# Fitting an antibody Fv to an AbiEi antitoxin

The site on this target, an AbiEi antitoxin and transcriptional regulator of a type IV toxin–antitoxin system from the Microgenomates group, poses a problem of mixed chemistry. A helical face rich in lysine and arginine lies beside strands and loops that display hydrophobic side chains, and one antibody Fv must complement both. All structures and outcomes described here are computed, not measured.

Target sequence: MKNLTYSLNKLPQTVFTTREIALILGETNSDIVKSKINYYVKRGEIFALRRGMYAKDSTFSECEMITKLYTPSYISFETILSKNGVVFQYDSRIHAASYLTREITVGTIKIYYKKIKAEILTNPMGIGYENYFPEATVERAFLDTIYCYGKRQFDNVEPIDFEKCEDMLSIYEEKITKEDIQSYAHNK

Starting Fv: VH: QVHLVQSGAEVKKPGASVKVSCKASGYTFIYYLIHWVRQAPGQRLEWMGWIDMYTGEARYSQKFQDRVTITRDTSASTAYMELSSLRSEDTAVYYCALIGDEEGMTARDIWGQGTMVTVSS VL: DIVMTQSPDSLAVSLGERATINCKSSQNHLSSLIALLKFAWYQQKPGQPPKLLFYWASTRASGVPDRFSGSGSGTDFTLTISSLQAEDVAVYYCHQSFKGLQTFGGGTKVEIK

Co-folded model of the target and the binder:
């Protein structure tokens, strides 16, 4: 029998779905996969976050969980803008782009999913995986915010590379114009 | 149907040991834990430990670890809990249990019928 | 070590009235989400083993009537019986497991007033 805990500890991710575990175990029978998962959970070696989603220890990445709860999705908006010093206002919610709009709480973690058009949601430009979950660059998060919420005032636009913003405008099908971007660049 | 069937009631003197058995029948998975939980009359449930029926590894509550030994016989699908150096406060019903399924294959626990152990002088 | 504190110790409620049982876990750090998902409620009648009512704090076990509801987050959990029936007279226990260790609350005895 393949030792699941050993296999997961070799991987950099901290959150896994039942399907991902099935692939890691090389097991096609769903009842066997579920029985093995339950066994490792009951031993306290892996942790159930919810049905179908598991952490390899108690210090899992919240953003890995968030982007696996509703798929496809990626971390964007206020979460990325605040992380990069573009907005200073505190928001305790973690913001993600998704196929639906929904606010949920998981434990003490508050999550806000904002629906964005499917063609934008699935476009890989400005979406990275450096932290093992889909995450917008500051430029992509800036554009997503304008697209979903309209033009607004930002506390600090210095971190934003406006040439990169212009390179991504086609994603938004003329809903954001070069003139929109240039108005922000003048304040830089 | 899945059942946990325990051995019968026991009467013991202080200082003796008791060994309670728990047979799992109708259960087809080989990777499972059997938990042991006791309840003195009018008192709360107290978890004593579990046994891994596949590997034979046991884990114990800190309260009981010095006096409890949990073992299994894989071929008989049977777990055993032995409590030594019995005292009158060990008078209780002792349960074995399969604690809840996390993947929802079954949403309920399976508990044995309980074994009354009476410790009296 | 997790300590589970139930309140009240006993509760007398008229038939058809609401009964509310609280449980507080000593778990107090960021991984309380995992502790919440390992939280359960049990019902125990005299001479019987405990019966699972809820797992993952609010997910109803098979065969549990709709009048029972479980809720809670963080360290505070509640079991509610919206309209008490005679067959609901029992002792109710909260339960939490973490890293394979199991902890039960002290129990709440529910009686008819």

Numbering runs sequentially along each chain. Binder residues are marked VH or VL, and unmarked residues belong to the target. Each mutant is made from, and compared with, the template, meaning the best design so far.

## 1. VH Y31→E / VH L33→P / VL Y55→D

In CDR-H1, VH Y31 lies against M1, K36 and Y39, and VH L33 against K42 and R43. The framework residue VL Y55 hydrogen-bonds to R51. Predicted affinity decreases sharply, and the starting design remains the template.

The model cannot place this mutant reliably, so its contacts are unknown. Losing two aromatic rings and constraining a loop with proline could each do harm.

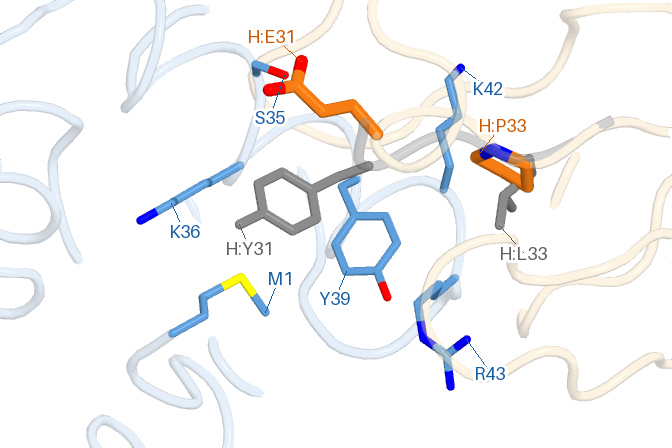
VH Y31→E / VH L33→P, laid onto the earlier pose near K36, Y39, K42 and R43, with old side chains gray, new ones orange and target residues blue. Dashes in these pictures mark polar contacts in a single prediction; a bond that most other predictions lack is treated as absent in the text.

## 2. VL L30→E / VL L37→R / VL K99→R

In CDR-L1, VL L30 has no stable contact and VL L37 rests on L49. VL K99, in CDR-L3, packs against F47. The mutant comes out ahead in the prediction and becomes the template.

VL E30 reaches S58, while VL R99 only grazes R43. VL R37 packs against A48 and L49 and hydrogen-bonds to the L49 backbone. Arginine can offer both an aliphatic stem and a polar tip to a strand, a plausible benefit, though the credit cannot be divided among the three mutations.

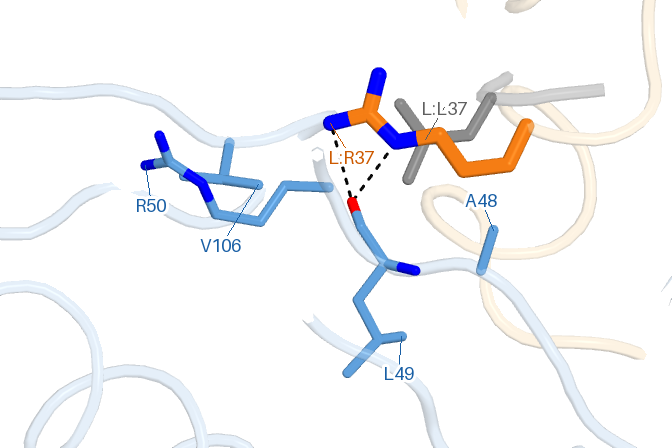
VL L37→R beside A48, L49 and R50.

## 3. VH E57→K

VH E57, in CDR-H2, forms a salt bridge with R43. With lysine here the modelled interaction gets much weaker, and the template stands.

The lysine finds no lasting partner. Charge reversal probably costs twice, removing an ion pair and bringing positive charge toward an arginine.

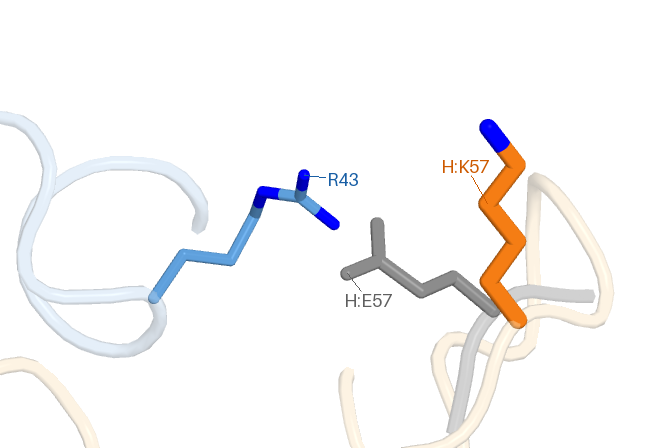
VH E57→K near R43.

## 4. VH E103→D

VH E103, in CDR-H3, packs against Y54 and hydrogen-bonds to both that residue and the G52 backbone. Predicted affinity is essentially unchanged, so the glutamate stays.

Aspartate keeps the bond to Y54 and lies against R51, without the G52 bond. A shorter carboxylate appears to serve equally well.

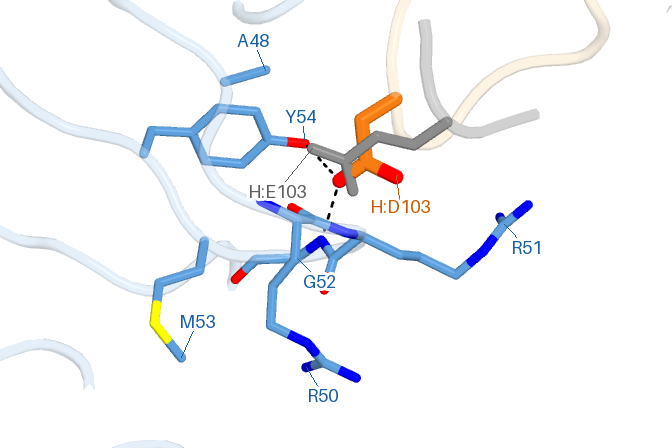
VH E103→D among R51, G52 and Y54.

## 5. VH F29→S

The ring of VH F29, in CDR-H1, touches the target's D31 and S35. The calculation favors the serine, which is carried forward.

VH S29 hydrogen-bonds to S35. Both former neighbors of the ring are polar, so a small hydroxyl side chain probably matches them better than a bulky hydrophobe.

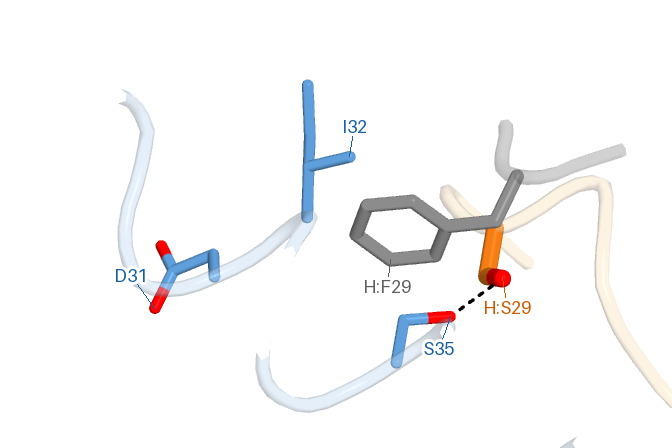
VH F29→S beside the target's D31, I32 and S35.

## 6. VL I34→N

VL I34, in CDR-L1, nestles among F47, L49, S58 and F60. The mutant falls far behind in the prediction and is dropped.

The pose shifts, leaving asparagine against T108 while VL L36 moves onto F47 and S58. An amide is presumably a poor occupant for this largely nonpolar patch.

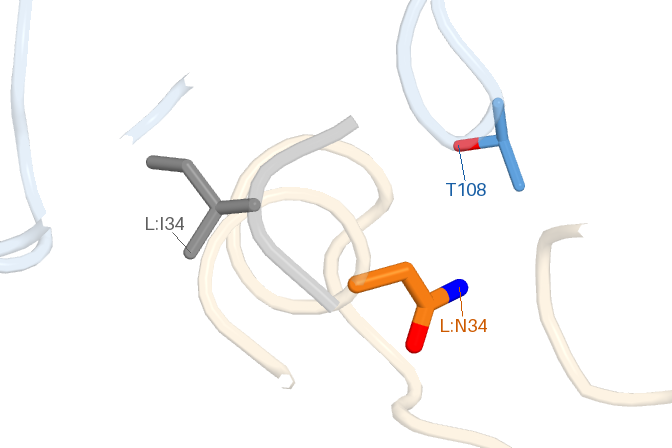
VL I34→N near T108, with the old binder laid onto the new pose.

## 7. VH T106→S / VL S31→K / VL G100→R

VH T106 has no persistent contact, VL S31 lies against F60, and VL G100 skims K42, R43 and G44. Predicted affinity decreases, and none of the three is kept.

VH S106 stays out of contact. VL K31 packs against T59 and F60 and bonds to the F60 backbone. VL R100 pairs with E45 and bonds to the R43 backbone, but brings like charge close to R43, which loses its contacts with VH W50 and VH R59. That disruption may outweigh the new bonds.

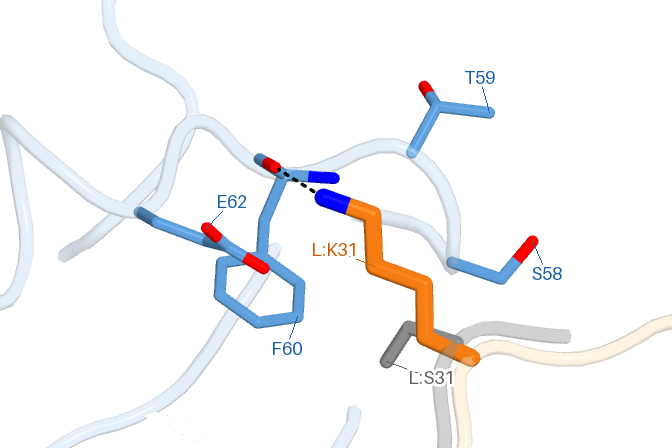
VL S31→K alongside T59 and F60.

## 8. VH Y32→H / VH T106→I / VL L33→F

VH Y32 only brushes Y39, and VH T106 has no regular partner. VL L33 sits among L49, F60, M65, V106 and I109. The calculation strongly disfavors this combination, leaving the template in place.

The VH positions remain as peripheral as before. VL F33 trades M65 for G107, while VL I34 loses L49 and VL R37 loses A48. The larger ring may displace its loop neighbors, although the VH mutations could also contribute.

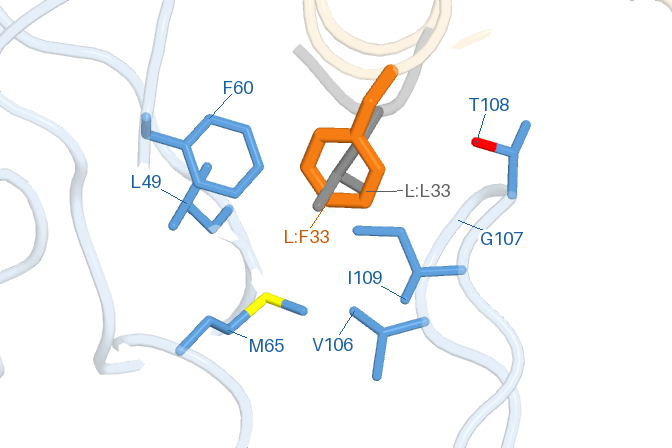
VL L33→F amid L49, F60, M65, V106, G107 and I109.

## 9. VL K38→N

VL K38, in CDR-L1, packs against F47. The modelled interaction gets stronger, making this mutant the new template.

Asparagine itself hardly reaches F47. Instead, VL R99 settles on that ring and forms a salt bridge with D57, and VH M105 meets R51, while a few CDR-L1 contacts lapse. The benefit seems indirect: removing a long cation may clear the way for the arginine.

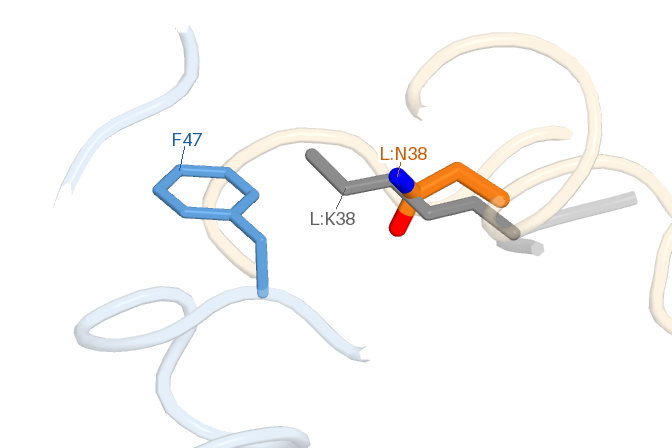
VL K38→N next to F47.

## 10. VH E103→Q / VL S31→T / VL I34→L

VH E103 now rests against K34. VL S31 lightly touches S58 and F60, and VL I34 packs against F47, S58 and F60. This mutant comes out behind in the prediction and is set aside.

VH Q103 hydrogen-bonds to S35, VL T31 grazes only S58, and VL L34 keeps F47 and S58 but misses F60. Either the altered hydrophobic shape or the loss of negative charge near a lysine might be responsible.

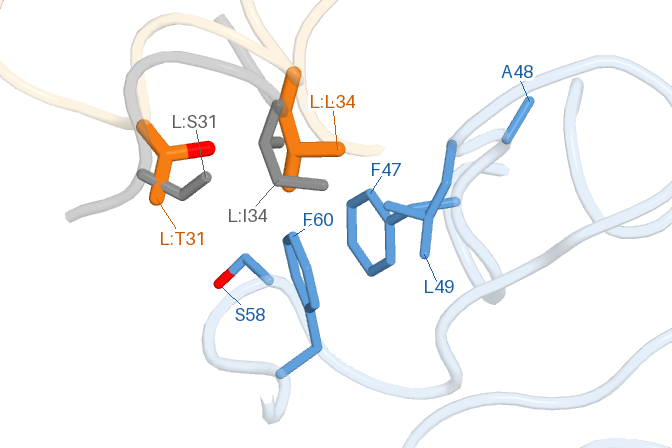
VL I34→L / VL S31→T near F47, S58 and F60.

## 11. VH M105→T

VH M105, in CDR-H3, lies against R51. The calculation finds little difference, and methionine is retained.

Threonine makes no steady contact, while VH E103 gains a bond to the G52 backbone and VL W56 meets A48. The methionine contact appears minor or easily compensated.

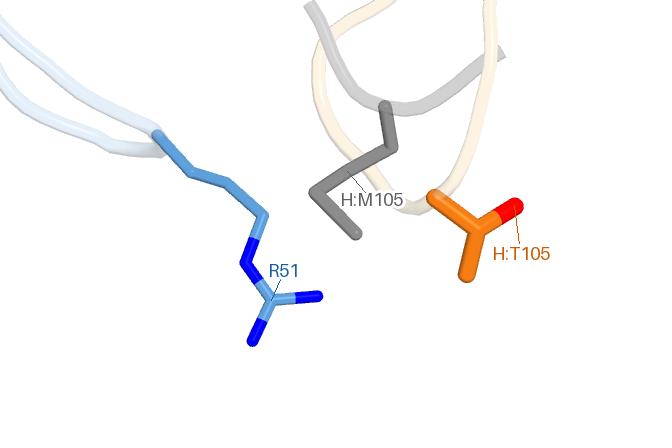
VH M105→T near R51.

## 12. VL Q102→N

VL Q102, in CDR-L3, makes no consistent contact with the target. Predicted affinity holds level, as does the template.

Asparagine is likewise out of reach, which probably explains why shortening the amide matters so little.

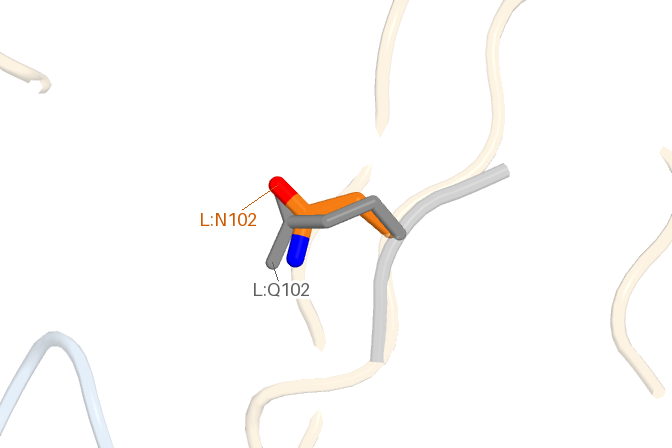
VL Q102→N, with no target residue close enough to draw.

## 13. VL I34→E

The template's VL I34 contacts F47, S58 and F60. Glutamate brings a large decrease in predicted affinity and is not adopted.

Of those three contacts only F47 survives, and that ring loses VL R99. A carboxylate probably pays to shed its water here without finding a countercharge.

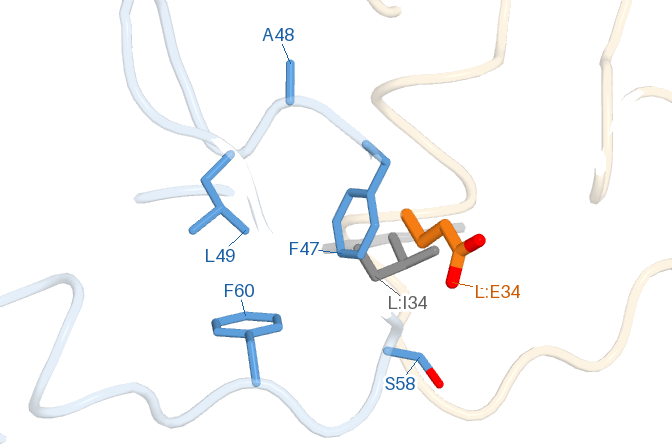
VL I34→E facing F47, S58 and F60.

## 14. VH Y31→F / VH E57→Q / VL L33→M

VH Y31 packs against K36 and Y39, VH E57 pairs with R43, and VL L33 touches L49, V106 and I109. The mutant is heavily disfavored by the calculation, so the template is unchanged.

VH F31 keeps both partners, and VL M33 adds F60 and M65. VH Q57 offers R43 only a hydrogen bond, and VH R59 loses its bond to the R43 backbone. Given the result with VH E57→K, the missing salt bridge is the leading suspect, though it is not isolated here.

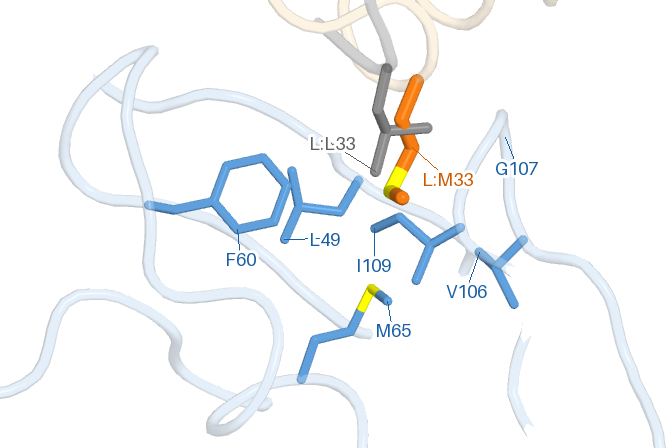
VL L33→M among L49, F60, M65, V106 and I109.

## 15. VL I34→K

The mutation replaces the branched hydrocarbon that packs against F47, S58 and F60. The modelled interaction becomes far weaker, and isoleucine stays.

Lysine holds only F47, while VL L33 loses I109 and VL R37 no longer packs against L49. Since an amide and both charges fare badly, the position seems to need nonpolar bulk.

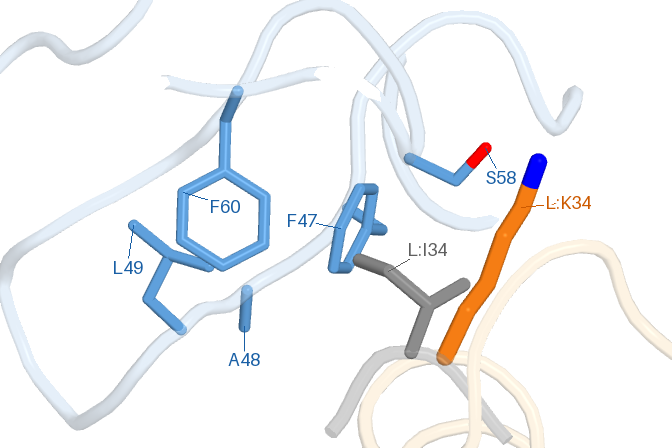
VL I34→K beside F47, L49, S58 and F60.

## 16. VH T55→D / VH M105→T / VL H29→S

VH T55, in CDR-H2, grazes Y39 and R43, VH M105 touches R51, and VL H29 has no stable partner. The prediction is about even, and the mutations are not carried forward.

VH D55 forms a salt bridge with K2, while VH T105 and VL S29 make no lasting contact. An ion pair at the rim may gain little over leaving both charges in water.

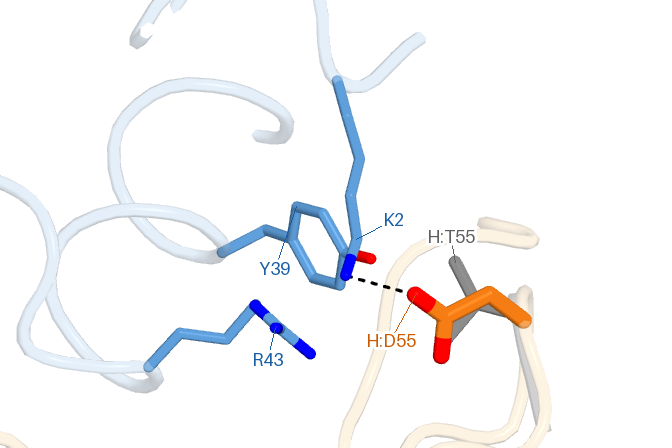
VH T55→D near K2, Y39 and R43.

## What the target asks of a binder

The best design is mutant 9, which carries VH F29→S / VL L30→E / VL L37→R / VL K38→N / VL K99→R. Its predicted affinity is far above that of the start, and its interface is modelled with confidence.

Final Fv: VH: QVHLVQSGAEVKKPGASVKVSCKASGYTSIYYLIHWVRQAPGQRLEWMGWIDMYTGEARYSQKFQDRVTITRDTSASTAYMELSSLRSEDTAVYYCALIGDEEGMTARDIWGQGTMVTVSS VL: DIVMTQSPDSLAVSLGERATINCKSSQNHESSLIALRNFAWYQQKPGQPPKLLFYWASTRASGVPDRFSGSGSGTDFTLTISSLQAEDVAVYYCHQSFRGLQTFGGGTKVEIK

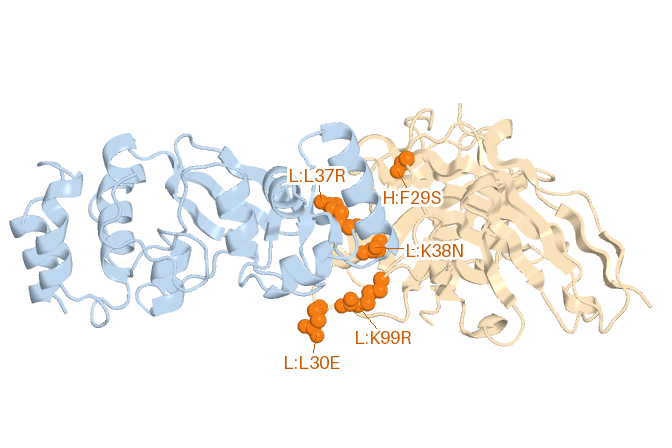
The final complex, with the target pale blue, the binder pale orange and side chains that differ from the start as orange spheres.

On the helical face, the predictions favor an acid at VH 57 to pair with R43 and a small hydroxyl at VH 29 for S35. VH D52 supplies a second salt bridge to R43, and VH Y31, VH L33 and VH W50 pack along the helix, though none of these four was varied alone.

On the strands and loops, the predictions favor isoleucine at VL 34 against F47 and F60, supported by leucine at VL 33. The preferred design also has arginine at VL 37 for the L49 backbone, and a short neutral residue at VL 38 with arginine at VL 99 reaching D57. VH 103, VH 105 and VL 102 tolerate the single substitutions tried.

The calculations argue most clearly against polar or charged side chains at VL 34 and a positive charge at VH 57. With less certainty, they discourage neutralizing VH 57, placing a bulky ring at VL 33 or crowding R43 with another cation.